Engineer: The target is a NolW-like domain-containing protein from an Acidobacteriota bacterium.

Target sequence: MVPKLYPVKWRSPEEIAHLLDGFAPRIFASSLNTVTVIAKEKSHAAIAELIRKYDVPAKVIEFQFYLIRASGGGEGIRDGVPEKIRRVISDIASLTRYRSFEILDSPAVRATEGREVSVSGKGVYFYTLRIGGRGPSVVATEEKKRQIHVDDFGINFAIPISSDPKAMFRDVGVKTSFSMEDGETLVVGASQVREDPKEPGSAIITVLTGKIVG

Starting minibinder, our first template: MKTKEFPEYGITLKYNKKFDTVDVTIKEDDVTFLFPIPKDQIDYARLILPKDIDGEKEILEVFNQ

The two are predicted to dock like this:
């Protein structure tokens, strides 16, 4: 087993070490811009090639979100949403018992591959949206289509438990992981606790489109 | 981990170990719908799964595999 140091130029050493996990007995970040690999001498040529392929400029992903409250009754779709979002809302209405939809906010978020991002906003409700963990990553499929992977996505809304201005707030949200194709639309639903178990509650639905822009 | 499929509806149930949820995935048109269901919200299944599927039972079974 021979130790070798590899410089990395574009990506963090921690990310490179993680991507190469399983190709050598020991791979670890050894400084701000180097990775140490301990492997058989003949394996180092392949490892060096992999590092060179992965150590490229990080991509930028643009996420467009539409944060939607769905409920059982009331008025239909509001004006001001793109046609694709109206179609998504129609699909939700056909798949579920929700019939009324309200846009809470529509933030756009740019995230750099390998880096976390957190955004807070106050549309109808205060919310925090997070692409955590190692941030987004771009991977190629076997068919050479690019996918966006997020291993730790979360969104949380602070929703008042009553209309009383002194009412306490309840956190409603979702945490999950996902993969999507470049340009795909994904819908992530979150349940809300019902005050009356015999009545349909409401749900917070997050519609997102992600695309690679850099 | 454990999965269960309902291909006639385009529905997949899959346990997500990282978040301790059963993730309900529904494919409809060109959109993927993802409903992560934590164990304390299993009754949410009645709102998102077809009526001829006992959704609470099916999700609980995936948790218990």

Everything we discuss here, structures and outcomes alike, is computed; none of it has been measured in an assay.

First mutant: L47E, in the binder's first helix. Classify its effect on interface affinity: enhancing, neutral, or detrimental?

Analyst: Enhancing, by prediction, so it becomes the template. Leu47 sits only loosely against the target's Leu95, Thr96, Arg97 and Tyr98. Glu47 packs against Tyr98 and hydrogen-bonds to the backbone of Gly201. A likely reason is that a charged, polar side chain suits this edge, where target arginines lie close by, better than a greasy one.

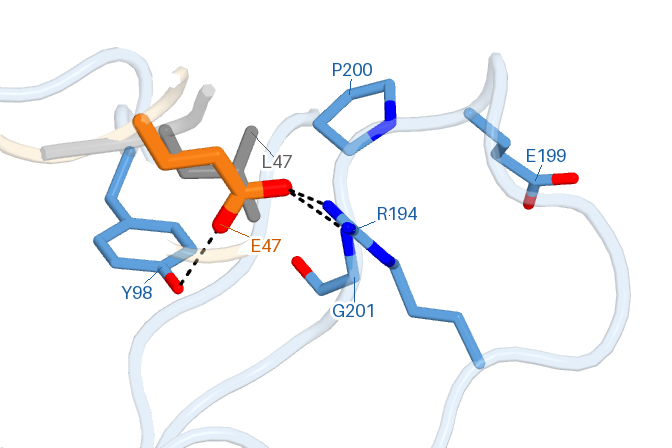
L47E in close-up, with the old side chain gray, the new one orange, and target residues Tyr98, Arg194, Glu199, Pro200 and Gly201 blue. The close-ups each come from a single predicted structure, whose polar contacts are dashed; the discussion ignores those that don't recur across predictions.

Engineer: Next is V31Q, at the start of the binder's fourth strand. How would you describe its impact on binding?

Analyst: Negative, most likely, so the template stays. Val31 packs on the target's Thr185. Gln31 makes only loose contact with Val88, Asp91, Thr185 and Val187, and the neighboring Thr32 loses its hydrogen bonds to Glu184 and to the backbone of Thr185. Presumably a polar side chain fits poorly where a compact hydrophobic one was packed.

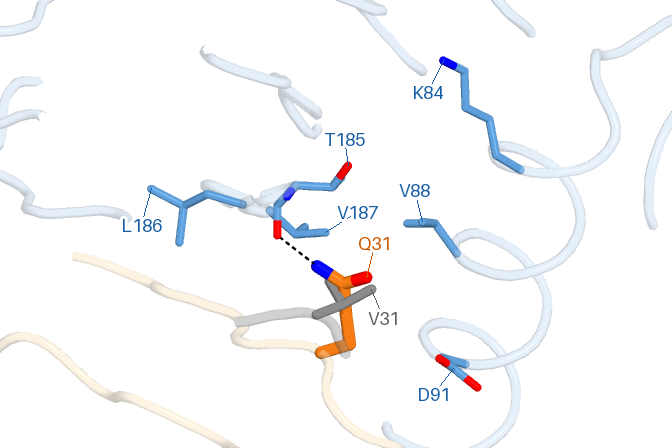
V31Q beside target residues Lys84, Val88, Asp91, Thr185, Leu186 and Val187.

Engineer: Now a double mutant, D30E/T32R: one mutation in the loop before the fourth strand, one within that strand. Would you expect it to loosen this binder's hold on the target?

Analyst: No, the predicted hold is about unchanged, and the template is kept. Asp30 has a salt bridge with the target's Lys84, which Glu30 doesn't keep. Thr32 hydrogen-bonds to Glu184 and packs on Leu186; Arg32 keeps that packing, forms a salt bridge with Glu184 and reaches the backbone of Ser179. One backbone hydrogen bond, to Thr185, disappears. The likely reading is that the salt bridge gained offsets the one lost.

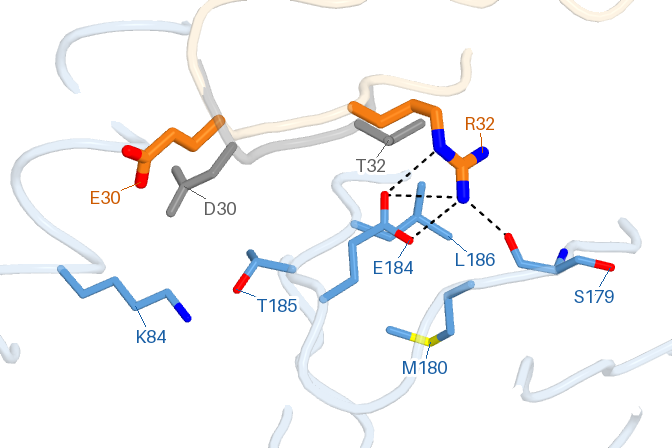
D30E/T32R with target residues Lys84, Ser179, Met180, Glu184, Thr185 and Leu186.

Engineer: I42A/D43K, both at the start of the first helix. What happens to binding if we go with it?

Analyst: Binding gets weaker in the predictions, and the template stands. Residue 42 has no steady target contact as either Ile or Ala. Asp43 forms a salt bridge with the target's Arg194, and Lys43 has nothing in its place. Tyr44 also shifts its packing from Ala190 and Ser191 to Arg194. Putting a positive charge near an arginine probably hurts, though I42A could contribute too.

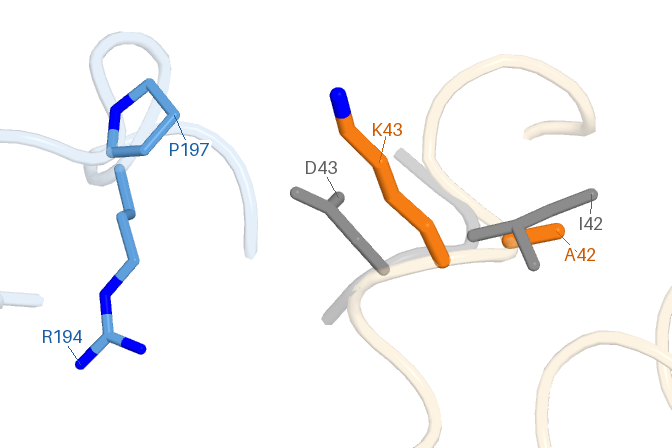
I42A/D43K near target residues Arg194 and Pro197.

Engineer: A triple mutant: E28R in the third strand, Y44F in the first helix and E58V in the second helix. Classify its effect on binding to the target as increased, decreased, or unchanged.

Analyst: Increased, according to the predictions, and all three mutations enter the template. Glu28 sits loosely near Asp91 and Leu95; Arg28 forms a salt bridge with Asp91, hydrogen-bonds to Ser94 and packs on Leu95. Phe44 keeps Tyr44's packing on Ala190 and Ser191 and adds Ala203. Residue 58 touches nothing steadily before or after. Replacing a charge clash with an attraction is a plausible reason, but nothing here separates the three.

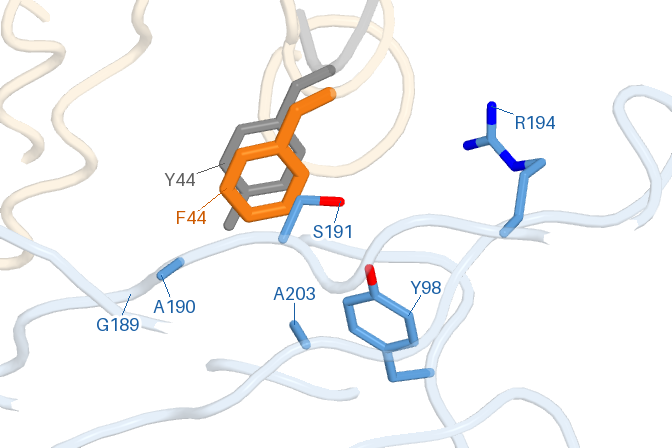
Y44F among target residues Tyr98, Gly189, Ala190, Ser191, Arg194 and Ala203.

Engineer: Another triple: D23L in the third strand, F35S in the fourth strand and R46E in the first helix. Enhancing, neutral, or detrimental to interface affinity?

Analyst: Detrimental, and by a large predicted margin; the template is unchanged. Phe35 packs on the target's Gly189, while Ser35 only grazes Gly189 and Ala190. Residue 23 stays loosely near Thr176 either way. Arg46, close to the like-charged Arg97, gives way to a Glu with no steady contact. Val31 also loses its packing on Thr185. Losing a large aromatic surface at 35 may matter most, but the mutations aren't tested apart here.

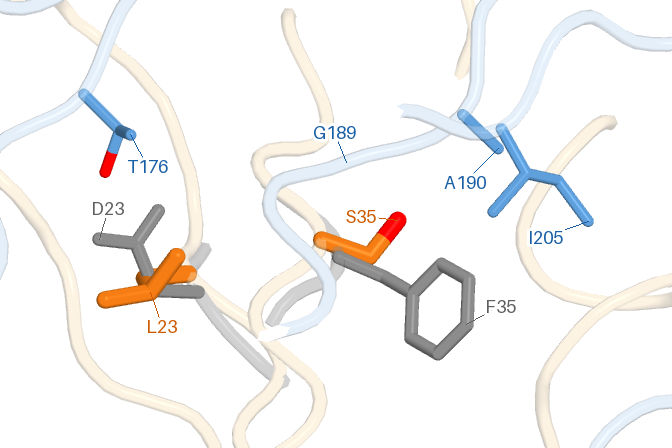
D23L/F35S with target residues Thr176, Gly189, Ala190 and Ile205.

Engineer: F19Y in a loop, R28N in the third strand and I48V in the first helix, together. How would you describe the impact on binding?

Analyst: Negative, most likely, and the template stays. Phe19 packs on Asp152, Lys175, Thr176 and Ser177. Tyr19 keeps the packing on Lys175 and Thr176 and gains hydrogen bonds to Asp152 and the backbone of Asp151. Arg28 loses more: Asn28 retains a hydrogen bond to Asp91, but not the salt bridge, the bond to Ser94 or the packing on Leu95. Residue 48 remains loosely placed by Leu95 and Thr96. The lost positive charge at 28 is a reasonable suspect, not a proven one.

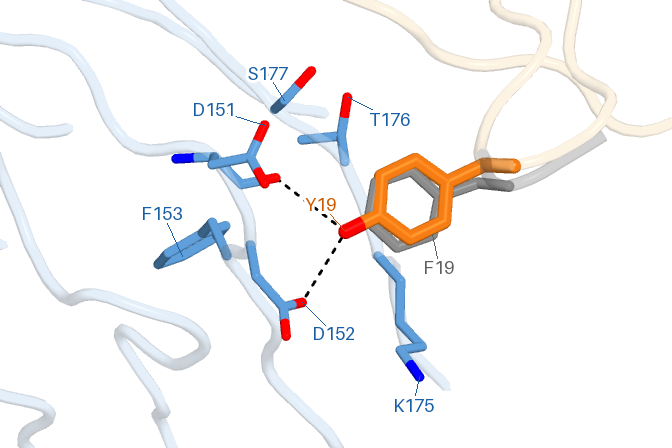
F19Y with target residues Asp151, Asp152, Phe153, Lys175, Thr176 and Ser177.

Engineer: E8K/R28E/D30G: residue 8 and residue 30 are in loops, residue 28 in the third strand. Would you expect this to loosen the hold on the target?

Analyst: No, the hold is predicted to be roughly unchanged, so the template remains. That is surprising from the contacts. Arg28's salt bridge with Asp91 and hydrogen bond to Ser94 go, leaving Glu28 near a like charge, though still packed on Leu95. Asp30's salt bridge with Lys84 goes too, with nothing from Gly30. Residue 8 has no steady contact either way. Ile26 gains packing on Leu95, but the contacts don't really explain the even result.

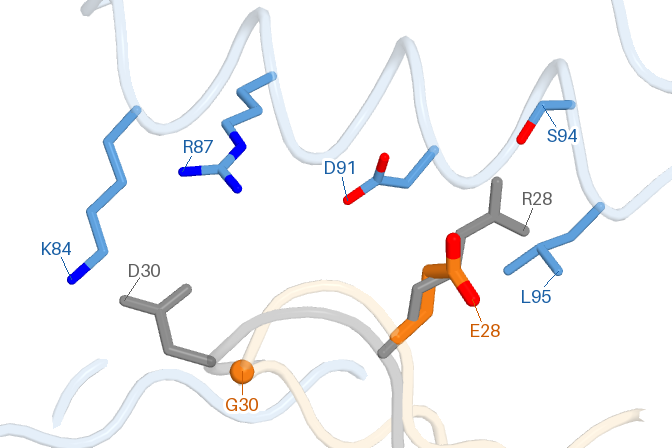
R28E/D30G near target residues Lys84, Arg87, Asp91, Ser94 and Leu95.

Engineer: F19I alone, in the same loop position as before. What happens to binding if we go with it?

Analyst: It gets much weaker in the predictions, and the template holds. Phe19's packing on Asp152, Lys175, Thr176 and Ser177 shrinks to a light touch on Lys175 and Thr176. Nearby, Lys18 loses its hydrogen bond to the backbone of Asp151, and Pro36 its packing on Thr176. Ile is hydrophobic but lacks the broad, flat ring, which is the probable reason.

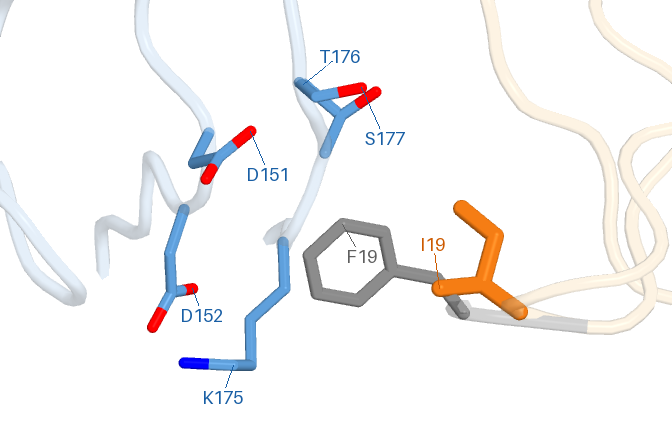
F19I beside target residues Asp151, Asp152, Lys175, Thr176 and Ser177.

Engineer: D23E/I42L, in the third strand and first helix. Is binding to the target increased, decreased, or unchanged?

Analyst: Increased, as modelled, and both mutations join the template. Asp23 only brushes Thr176; Glu23 hydrogen-bonds to it. Residue 42 has no steady contact as Ile or Leu. Elsewhere, Ile26 gains packing on Leu95 and Arg28 on Asp91. The longer acidic side chain probably reaches Thr176 better, but I42L can't be ruled out as a contributor.

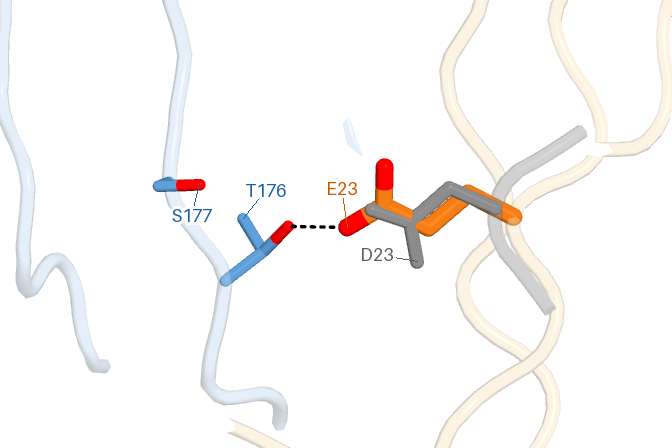
D23E with target residues Thr176 and Ser177.

Engineer: R46M in the first helix. It takes a positive charge away from the target's Arg97 and Arg194. Classify the effect on affinity: enhancing, neutral, or detrimental?

Analyst: Detrimental, the predictions say, so the template stays. Met46 has no steady contact, and the relief from like charges doesn't pay off. Val31 gains packing on Val88 and Glu47 on Arg97, while Leu34 loses Val188 and Phe44 trades Gly189 and Ser191 for Gln192. Those shifts accompany the drop, but the contacts at 46 don't explain it.

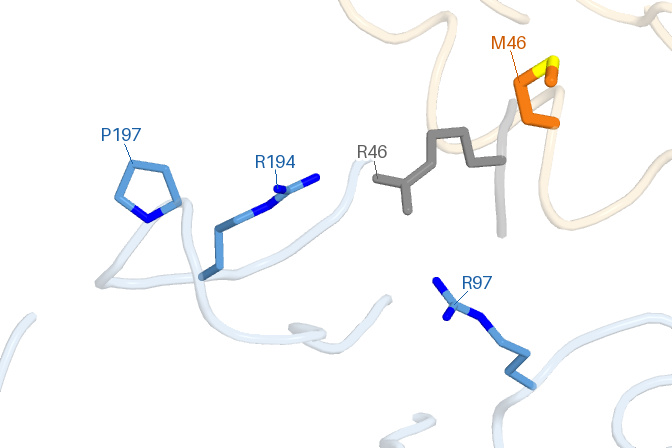
R46M near target residues Arg97, Arg194 and Pro197.

Engineer: R28M/L34V, in the third and fourth strands. How would you describe the impact on binding?

Analyst: Strongly negative, most likely; the template is kept. Met28 still packs on Asp91 and Leu95 but loses Arg28's salt bridge with Asp91 and hydrogen bond to Ser94. Val34 keeps the backbone hydrogen bonds with Val187 and Gly189 but loses Leu34's packing on Val188. Phe44 also gives up Gly189 and Ser191. Lost charge at 28 and lost bulk at 34 are both plausible causes, and the pair doesn't separate them.

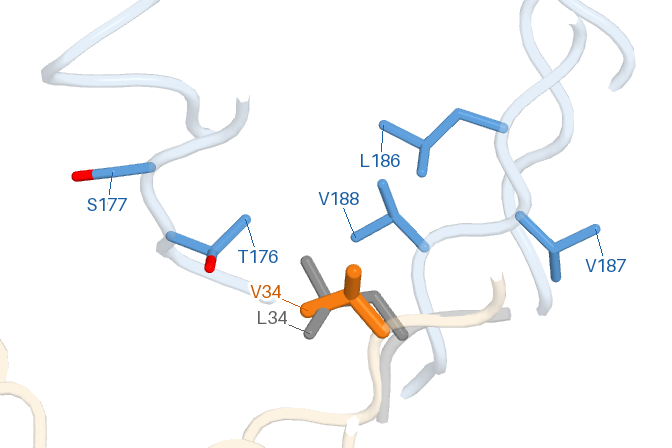
L34V with target residues Thr176, Ser177, Leu186, Val187 and Val188.

Engineer: F44L/E47I, both in the first helix. Would you expect this to loosen the hold?

Analyst: Yes, it is predicted to loosen, and the template stands. Phe44 packs on Gly189, Ala190, Ser191 and Ala203; Leu44 keeps only Ala190 and adds Gln192. Glu47 has salt bridges with Arg97 and Arg194 and packs on Tyr98 and Pro200. Ile47 keeps Tyr98 and gains a backbone hydrogen bond with Arg97, but no Ile can replace the negative charge. That is a likely reason, with F44L possibly sharing the blame.

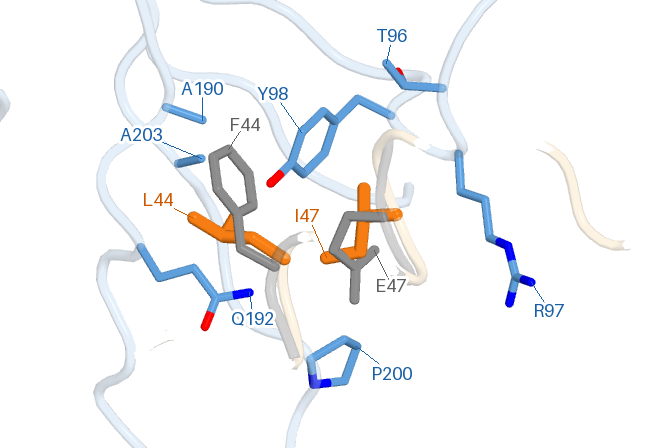
F44L/E47I among target residues Thr96, Arg97, Tyr98, Ala190, Gln192, Pro200 and Ala203.

Engineer: E23Q in the third strand: nearly the same shape, without the charge. What happens to binding?

Analyst: Binding gets weaker, by prediction, so the template is unchanged. Gln23 still hydrogen-bonds to Thr176, so that contact can't account for the drop. Away from the mutation, Glu47 loses its salt bridge with Arg194 and its packing on Pro200. Why that follows from a change at 23 isn't clear from the contacts.

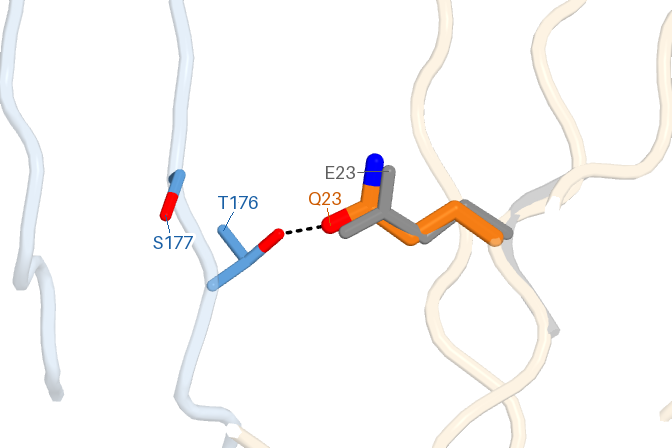
E23Q with target residues Thr176 and Ser177.

Engineer: R46E on its own, placing a negative charge near Arg97 and Arg194. Increased, decreased, or unchanged binding?

Analyst: Decreased, in the predictions, and the template remains. Opposite charges might seem ideal here, yet Glu46 only skims Arg97 and forms no salt bridge. Leu34 loses packing on Val188 and Phe44 on Gly189, while Val31 gains Val88. The local contacts leave the size of Arg46's role unexplained.

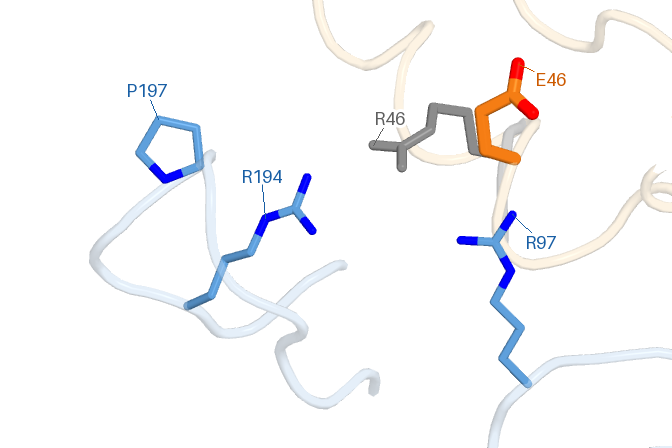
R46E near target residues Arg97, Arg194 and Pro197.

Engineer: I26V/Q41M, in the third strand and the loop before the first helix. Enhancing, neutral, or detrimental?

Analyst: Detrimental, as predicted, and the template isn't replaced. Val26 still packs on Leu95, and residue 41 stays loosely near Ser191 as Gln or Met. Glu47 exchanges its salt bridge with Arg97 for a hydrogen bond to Tyr98. Val's smaller bulk may contribute, but the pair leaves the cause open.

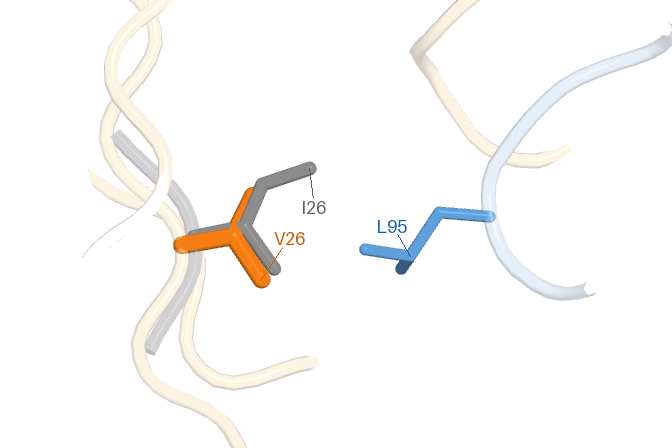
I26V with target residue Leu95.

Engineer: Which design is best overall, then?

Analyst: The template after D23E/I42L. It carries L47E, E28R/Y44F/E58V and D23E/I42L, and is predicted to bind far better than the starting design.

Best design: MKTKEFPEYGITLKYNKKFDTVEVTIKRDDVTFLFPIPKDQLDFAREILPKDIDGEKVILEVFNQ

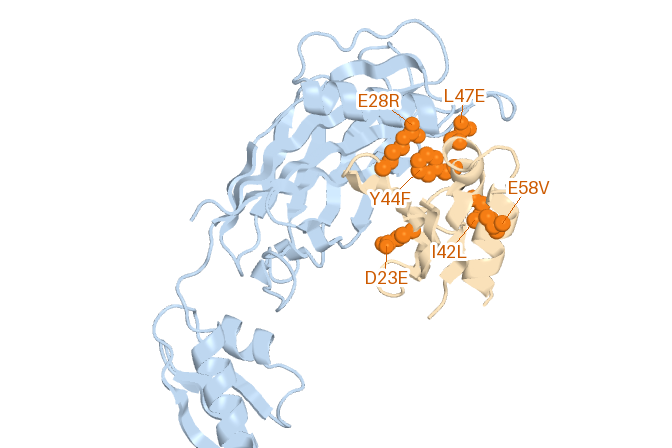
The whole final complex, target pale blue and binder pale orange, with side chains that differ from the start shown as orange spheres.

Engineer: What does this target want from a binder?

Analyst: The predictions favor a hydrophobic fourth strand paired with the target's strand around Thr185 to Gly189. Keep Val at 31, where Gln alone hurts. Keep Leu at 34 and Phe at 35, though their replacements were tried only in combinations. Positions 30 and 32 seem more forgiving, at least as a pair.

At 19, keep the aromatic Phe: Ile alone costs a great deal, and Tyr appears only in a weaker triple mutant. At 44, Phe looks better than Leu or Tyr, again from combined mutations.

Charge matters near the target's arginines. Glu at 47 beats Leu outright, and Asp at 43 pairs with Arg194; avoid Lys there. But don't apply the rule blindly: Arg46 outperforms both Met and Glu despite its arginine neighbors.

In the third strand, Glu at 23 beats Gln directly and is favored over Asp alongside I42L. Arg at 28 suits Asp91, and mutants with Asn or Met there do worse, but one with Glu breaks even, so that preference is tentative. Ile at 26 is a sensible default for packing on Leu95.